The target, a bacterial restriction endonuclease: MRLVNVRHLLHRGTFASSVEATRIDTDIQNGIQRVCWPAGSGSFTLLNTPDGNGVKPIKNDFIAHLQEQGWQVEQRMRIASRIRPGKVDAVHRLQDGRHFAVEWETGNISSSHRALNKMAVGLLDGCLAGGALVLPSRQMYTYLTDRTGNYSEIEPYFPMWESLVVEGVLSVYVVEYDALSSTAPAIPKGTDGRALR

The starting design, an 89-residue minibinder: MTKKEKLKELEKAFEEAKKFVDEEEKEDVEEAIKLLKKLEKVKDKKEKKKILKEFFEVVNGFDFKKNPEDFSEKAFESLPFLIKIRQNL

Predicted complex (target, then binder):
């Protein structure tokens, strides 16, 4: 899978310029590059059919890569939460005991807003040193399940997060297919009640 | 949108969200609505900051187990606005 853009909405303070932050960025970028479809093909090729591919399986190689790099994956943790631990796709614990959280977008755009807002509050409360959201480009979205959240839908809201005065990192990684094919297998759609039971 | 309109959109969105959550999450959504209504009544900056901290501590616990993507886009447009207000108090 290709990384086509990185947006640093917040990038301030000693962690942001640290070797540890550089390693986290490298892990994320290498994890994105590892994502392939079909499995084991070494490339991310989508079936060339509008709305033709599911979304949830796409992150599997990325999550596996971060786990291999020592991240805790598929965790529930408190990100400035009083009531219960929330879902997090992957988390890296820093030497100072704070965390870096990563979310891969598999829902609609409201899920992307929620993820960025949660991470921003986590920075303000000091439990996160950073957070990242990974989501598809507008071009990649064309071939995914309808209403899949994408970069063009969230980008107009970036000034709100960019205007926050807080130390830490908040980044958006924009991903896209390596190729389209009329003969590639479709990525399976989930059982969320819209696609299949 | 004005500050007042954004708060009303959040309250409306949270009231609608109660239809798509389990009983546990419904109590959390009701707490968020209560804190928004309390925020409207309070004038003191320190108390506003405390209410907003509590509000985000509740909202960050949301999971939306039945239908996690049904939360109103207008409500999510308004959450960064409240984050900015909290920071400036």
């Amino acid at each position: 899978m290709r990384l086509v853009n990185v947006r640093h909405l917040l990038h301030r303070g000693t962690f942001a310029s640290s070797v540890e932050a550089t390693r986290i960025d490298t892990d994320i970028q290498n994890g994105i590059q590892r994502v392939c479809w079909p499995a084991g093909s070494g490339s991310f090729t989508l079936l060339n059919t509008p709305d033709g591919n599911g979304v949830k399986p796409i992150k599997n190689d990325f999550i596996a890569h971060l786990q291999e790099q020592g991240w805790q994956v598929e965790q529930r943790m408190r990100i400035a939460s009083r009531i219960r631990p929330g879902k997090v796709d992957a988390v890296h614990r820093l030497q100072d005991g704070r965390h870096f959280a990563v979310e891969w977008e598999t829902g609609n755009i409201s899920s992307s807003h929620r993820a960025l807002n949660k991470m921003a509050v986590g920075l303000l409360d000091g439990c996160l040193a950073g957070g990242a959201l990974v989501l598809p480009s507008r071009q990649m979205y064309t071939y995914l399940t309808d209403r899949t959240g994408n970069y063009s839908e969230i980008e107009p809201y970036f000034p709100m997060w960019e205007s926050l005065v807080v130390e830490g990192v908040l980044s958006v990684y924009v991903v896209e297919y390596d190729a389209l094919s009329s003969t590639a297998p479709a990525i399976p759609k989930g059982t969320d009640g819209r696609a299949l039971r | 949108m004005t500050k007042k309109e954004k708060l009303k959109e959040l309250e409306k969105a949270f009231e609608e969200a109660k239809k798509f959550v389990d009983e546990e999450e419904k109590e959390d959504v009701e707490e968020a609505i209560k804190l928004l209504k309390k925020l409207e009544k309070v004038k003191d900056k320190k108390e506003k900051k405390k209410i907003l901290k509590e509000f985000f501590e509740v909202v960050n616990g949301f999971d939306f187990k039945k239908n996690p993507e049904d939360f109103s886009e207008k409500a999510f447009e308004s959450l960064p606005f409240l984050i900015k207000i909290r920071q400036n108090l």

The site centered on a helical surface of the target, with H113, R114, N117, K118 and V121 lying beside the hydrophobic M160, W161 and L164. A loop carrying S81, R82 and R84 bordered it. The starting binder covered this area mainly with helices 3 and 4, while helix 2 offered acidic side chains to the loop's arginines.

All structures and binding effects here were computed, not measured. Each design was made from, and compared with, the parent sequence, meaning the best one found so far.

## Design 1: G61N, F76W

Together, G61N and F76W were predicted to destabilize binding, and both were dropped. G61, in binder helix 3, had hydrogen-bonded through its backbone to target S81 and R84, while F76 in helix 4 lay against target S110, H113 and R114. The variant could not be placed reliably. Both edits added bulk, and either could have been responsible.

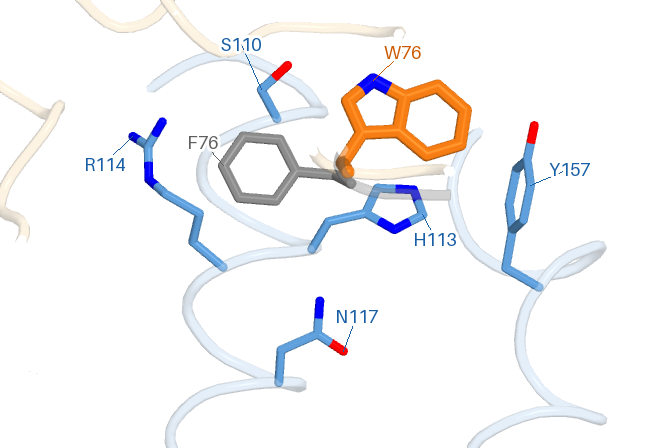
F76W beside target S110, H113 and R114, with the old side chain in gray, the new one in orange and target residues in blue. Here and below, any dashes link polar atoms that lie close in one sampled model; the text goes by what most predictions agree on, which may be fewer bonds.

## Design 2: P80F

P80F was predicted to bind far better than the parent sequence. The proline in helix 4 had touched target N117, M160 and W161. Phenylalanine kept M160 and W161 and reached L164 in place of N117, giving it an entirely hydrophobic set of partners. The large ring probably covered this patch more fully, and removing a proline may also have steadied the helix. This became the parent sequence.

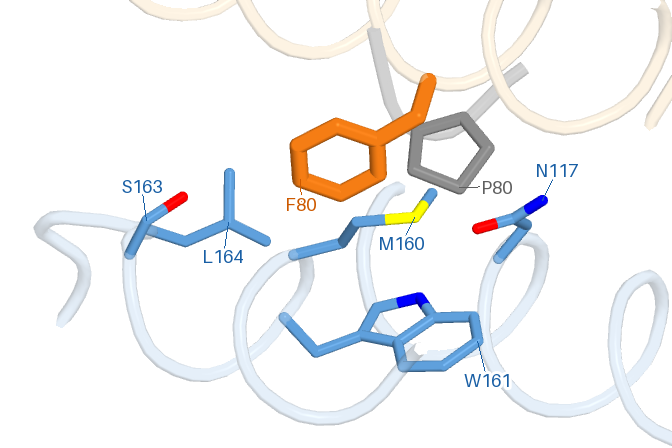
P80F with target N117, M160, W161 and L164.

## Design 3: K65Q, F76D

K65Q with F76D was neutral for predicted binding, so neither was kept. In the binder loop between helices 3 and 4, K65 had no lasting partner, and glutamine only grazed the target. Aspartate at 76 retained the phenylalanine's contacts with target S110 and H113, adding a hydrogen bond to S110 and a backbone one to N117. Polar bonding may have compensated for the lost ring.

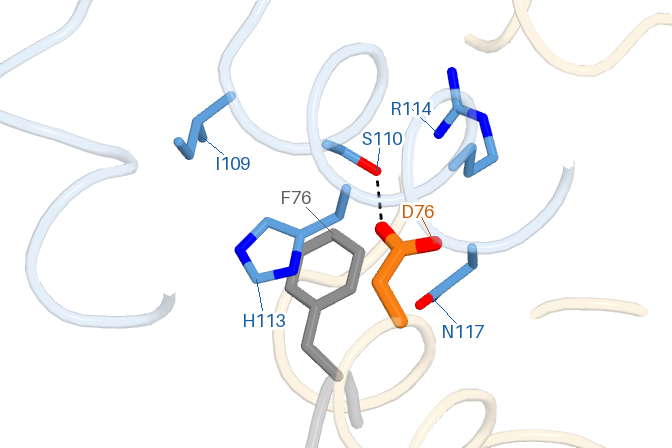
F76D with target S110, H113 and N117.

## Design 4: E31K, N60D, F80G, I83A

The predicted effect of E31K, N60D, F80G and I83A was strongly destabilizing, and no trustworthy complex emerged. Binder E31 had formed a salt bridge with target R82, which lysine would be expected to repel. N60 had hydrogen-bonded to the backbone of target I79 and K118. Shrinking binder F80 and I83 removed hydrophobic bulk facing target M160, W161 and V121. The damage could not be assigned to any one edit.

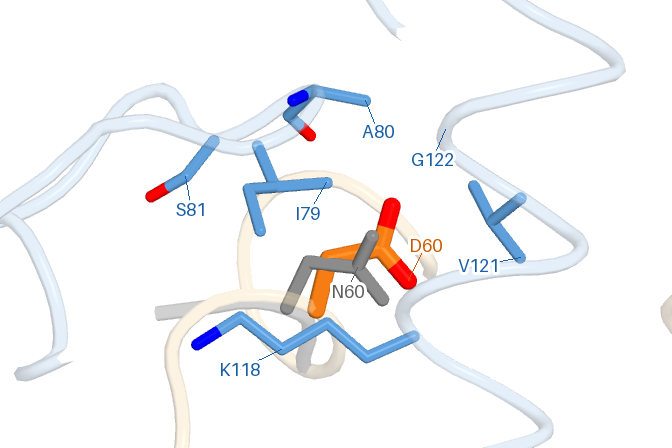
N60D, overlaid on the parent's pose, near target I79, K118 and V121.

## Design 5: S72G

S72G came out worse than the parent sequence in the prediction and was discarded. This binder loop serine had no regular contact, and glycine merely brushed target S110. Neighboring E73 shifted from target Y157 to I109. The contacts offered no clear explanation, though glycine may have loosened the approach to helix 4.

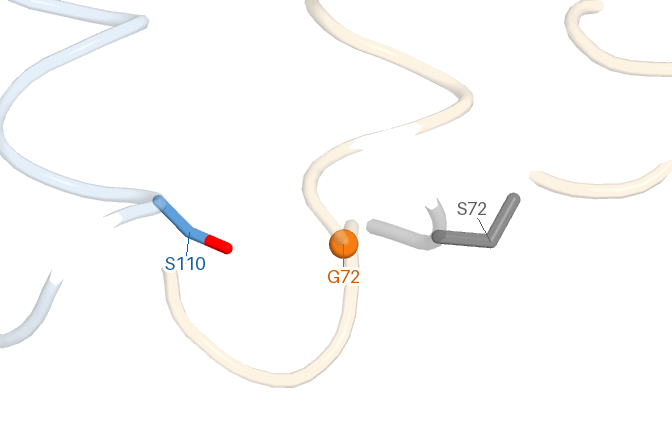
S72G near target S110, with the old binder overlaid on the new pose.

## Design 6: N60F, K66E, E73S, F76W

N60F, K66E, E73S and F76W were jointly favorable for predicted binding, and the binder settled into a shifted pose. F60 in helix 3 gave up the asparagine's hydrogen bonds but spread across target A80, R114, N117, K118 and V121. Arginine and lysine have long aliphatic stems, so even this charged surface can accommodate a ring.

In helix 4, E73 had simply rested on target Y157, whereas the smaller serine hydrogen-bonded to both H113 and Y157. W76 lay against target S110, H113 and R114 and hydrogen-bonded to S110, something a phenyl ring cannot do. In the loop, E66 only skimmed target R194.

All four edits entered the parent sequence, with the credit shared. Tryptophan at 76, also present in design 1, was evidently acceptable in this company.

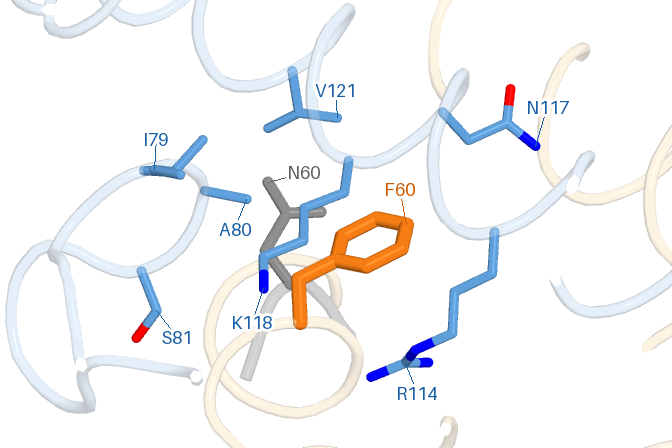
N60F among target A80, R114, N117, K118 and V121.

## Design 7: G61R, D63I, K65W, W76I

G61R, D63I, K65W and W76I were predicted to destabilize binding severely, leaving the binder's position uncertain. G61 had sat close to the target's S81 to G86 loop, where arginine might crowd the backbone or repel R84. Binder D63 had made only glancing contacts, but K65 had paired with target D89. Isoleucine at 76 could not supply the indole's hydrogen bonding to target S110.

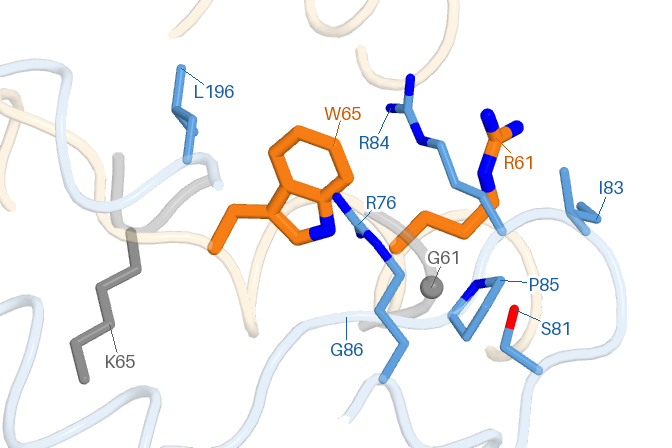
K65W and G61R, shown with target R76, S81, R84, P85 and G86.

## Design 8: F56W

F56W alone was far worse than the parent sequence for predicted binding. Either ring, projecting from helix 3, met target V121, so the local contact did not explain the drop. Elsewhere, binder F71 and S73 lost their hydrogen bonds to target S110 and H113, and K65 lost its salt bridge. The larger indole may have nudged the binder out of register.

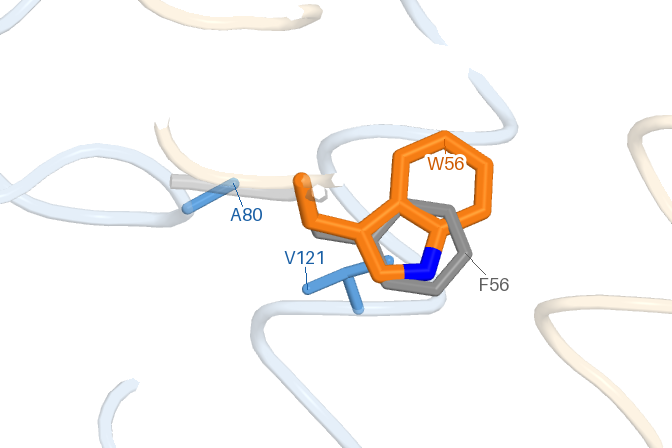
F56W beside target A80 and V121.

## Design 9: D70T, F71H, S73W, E77I

D70T, F71H, S73W and E77I proved highly unfavorable for modelled binding, and the pose moved. Binder loop residues 70 and 71 lost touch with the target, including the backbone bond from 71 to S110. W73 leaned on target I109, giving up the serine's hydrogen bonds to H113 and Y157. I77 kept target Y157 but traded M160 for H113. Added hydrophobicity apparently did not make up for the lost polar contacts.

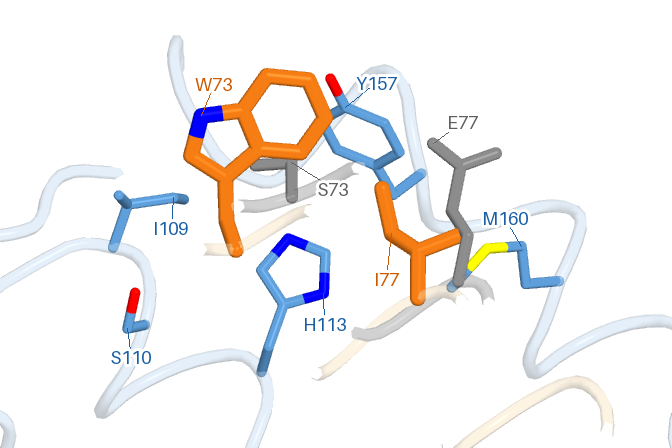
S73W and E77I with target I109, H113, Y157 and M160.

## Design 10: E66D, D70E, F80R, R86P

The computed verdict on E66D, D70E, F80R and R86P was heavily destabilizing, with no dependable placement. The acidic swaps were mild, at loop positions that hardly reached target R194. The helix 4 edits were likelier causes: F80R put a charge against the target's hydrophobic patch, while R86P removed a salt bridge to target D125 and introduced a helix breaker.

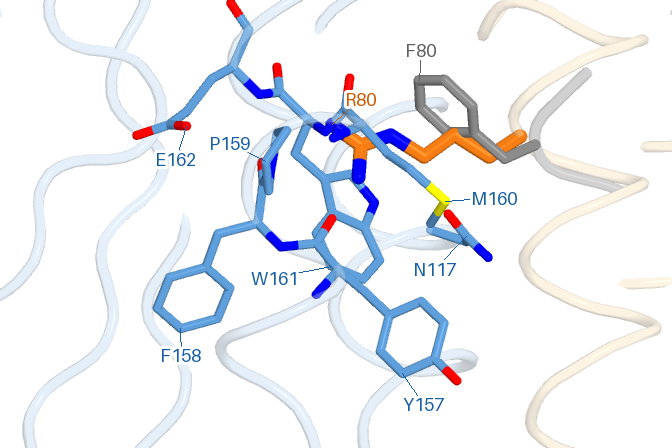
F80R, overlaid on the parent's pose, near target M160 and W161.

## Design 11: E57M, E69D, L79A, R86Y

With E57M, E69D, L79A and R86Y, predicted binding was much worse than for the parent sequence. M57 extended the glutamate's contact with target S81 to A80 and R82. Y86 replaced the salt bridge to target D125 with a hydrogen bond and also touched L124. However, A79 lost the leucine's contact with target N117, and D69 sat near the like-charged target E153. Binder V59 and F64 also let go of target R114. These losses may have outweighed the new contacts.

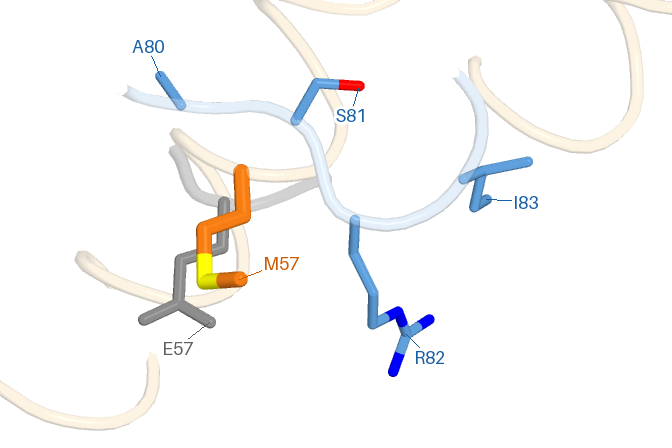
E57M alongside target A80, S81 and R82.

## Design 12: D63E

D63E was predicted to be neutral for binding and was not retained. The loop aspartate had only brushed target K87 and R114, while the longer glutamate formed a salt bridge with target R76. Meanwhile, binder K65 lost its bridge to target D89, and F64 left R114. One peripheral charge pair seems to have been exchanged for another.

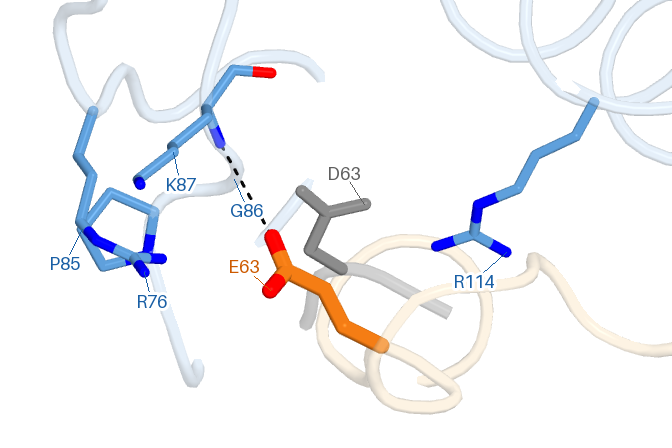
D63E with target R76, K87 and R114.

## Design 13: E66Y, I83N

E66Y and I83N were sharply destabilizing in the prediction, which found no convincing binding mode. Binder E66 had been marginal to the interface, whereas I83 in helix 4 had pressed against target N117 and V121. Making that hydrophobic contact polar was the more plausible cause, although it was not tested alone.

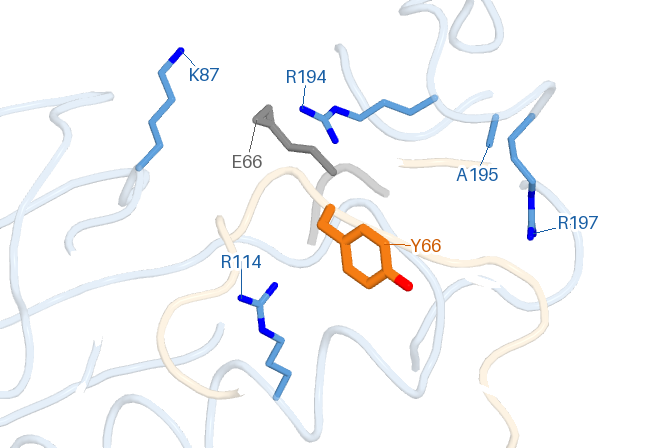
E66Y near target R114, R194 and R197.

## Design 14: F56R, F64Y, F71E, I83F

F56R, F64Y, F71E and I83F were predicted to bind far worse than the parent sequence, and the complex was poorly defined. Binder F56 and I83 had both contacted target V121, which now faced a charge from one and a bulkier ring from the other. In the loop, F64 had rested on target R114, and F71 had bonded through its backbone to target S110. Both became more polar, adding further possible causes.

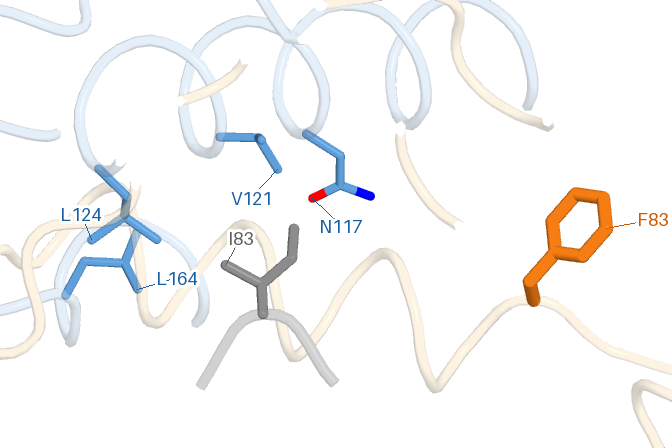
I83F, overlaid on the parent's pose, with target N117, V121, L124 and L164.

## Design 15: F56Y, E57H, S73K, Q87Y

F56Y, E57H, S73K and Q87Y were very unfavorable for predicted binding and gave no credible pose. Each replaced an interface residue: F56 had met target V121, E57 had met target S81, S73 had bonded to target H113 and Y157, and Q87 had bonded to the backbone of target V165. All the replacements were larger, so crowding was one possibility.

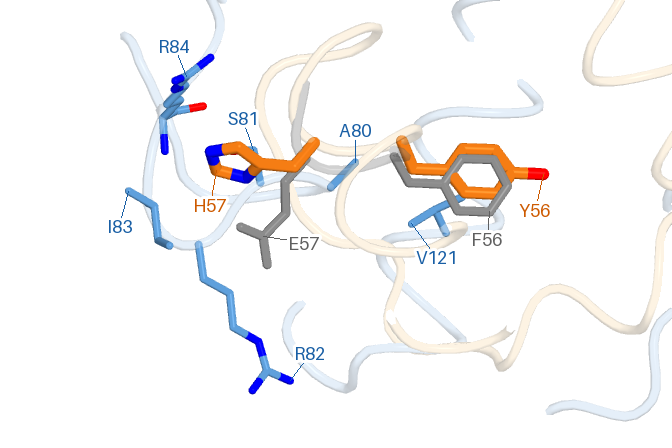
E57H and F56Y, overlaid on the parent's pose, near target S81, R82 and V121.

## Design 16: F60M, F62Y, F64Y, S73N

F60M, F62Y, F64Y and S73N were computed to be strongly destabilizing. Methionine kept target A80, N117 and K118 but missed R114 and V121, which the ring had covered. Y64 still touched target R114, but residues 59 and 62 lost their backbone bonds to it. N73 held target Y157 and released H113. Even these conservative edits seem to have loosened the grip on the target helix.

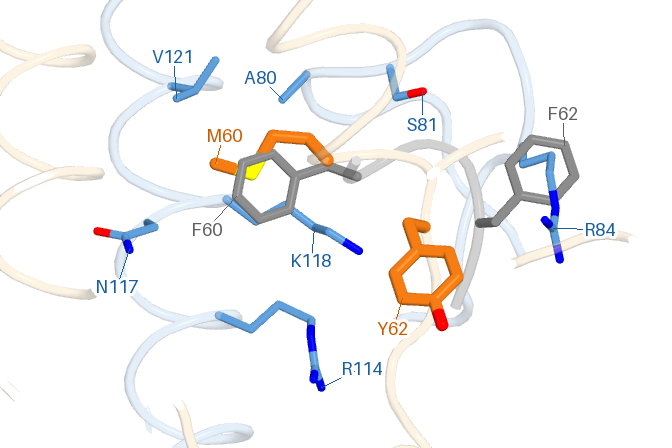
F60M and F62Y with target A80, R114, N117, K118 and V121.

## Design 17: L79Q, F80I

L79Q with F80I fell far below the parent sequence in predicted binding, and its placement was unreliable. Binder L79 had contacted target N117, and F80 had spanned target M160, W161 and L164. Isoleucine is hydrophobic but shorter and branched, so it may have covered that patch poorly. The polar glutamine could also have contributed.

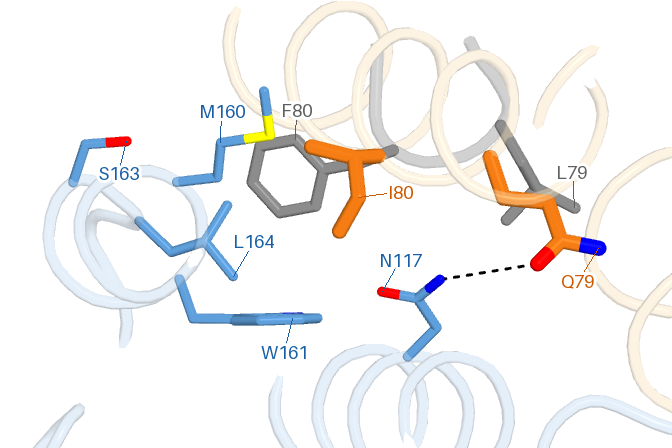
F80I and L79Q with target N117, M160, W161 and L164.

## Design 18: F71L, R86Y

F71L with R86Y was favorable for predicted binding, and both were kept. L71 preserved the backbone hydrogen bond to target S110. Y86 gave up the arginine's salt bridge, but hydrogen-bonded to target D125 and lay against both it and L124. Tyrosine plausibly suited this mix of acidic and hydrophobic neighbors. It had made the same contacts in design 11, suggesting that the accompanying edits caused that decline. Binder F64, K65 and L79 lost their contacts here, so those appeared dispensable.

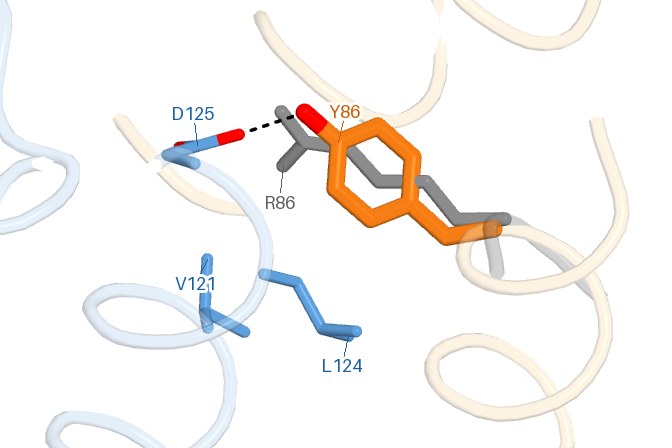
R86Y with target V121, L124 and D125.

## What the target wants

The best design overall was design 18, carrying N60F, K66E, F71L, E73S, F76W, P80F and R86Y. It had a confidently modelled interface and was predicted to bind far better than the start.

Its sequence: MTKKEKLKELEKAFEEAKKFVDEEEKEDVEEAIKLLKKLEKVKDKKEKKKILKEFFEVVFGFDFKENPEDLSSKAWESLFFLIKIYQNL

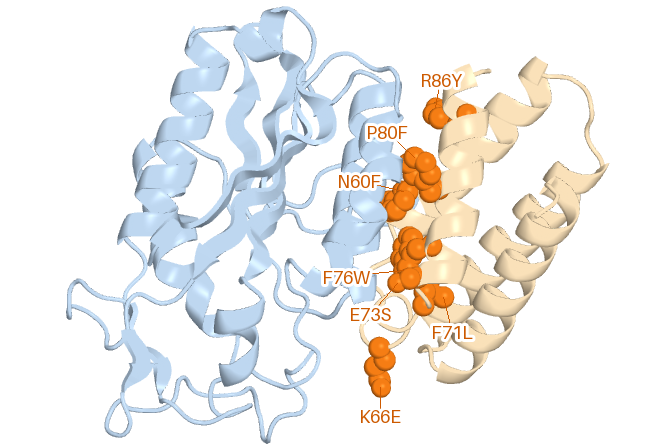
The final complex, with the target in pale blue, the binder in pale orange and side chains that differ from the start as orange spheres.

Most clearly, the predictions favored phenylalanine at binder position 80, against target M160, W161 and L164. They also favored F56 and I83 around target V121, where even enlarging F56 to tryptophan was costly. Evidence from combined edits supported a broad ring at 60 across target R114, N117 and K118, a small hydrogen-bonding serine at 73, tryptophan at 76 near target S110 and H113, and tyrosine at 86 beside target L124 and D125.

Polar contacts completed the modelled interface. The binder's backbone bonded to target R114 and S110, its K84 and Q87 to target S163 and V165, and its D28 and K53 formed salt bridges with target R84 and D125.

The predictions argued against glycine at 72 and, less directly because those edits came in groups, against replacing G61, putting larger residues at 73, or placing small or polar ones at 80 and 83. Exchanging charge pairs at the edge of the site brought no predicted gain.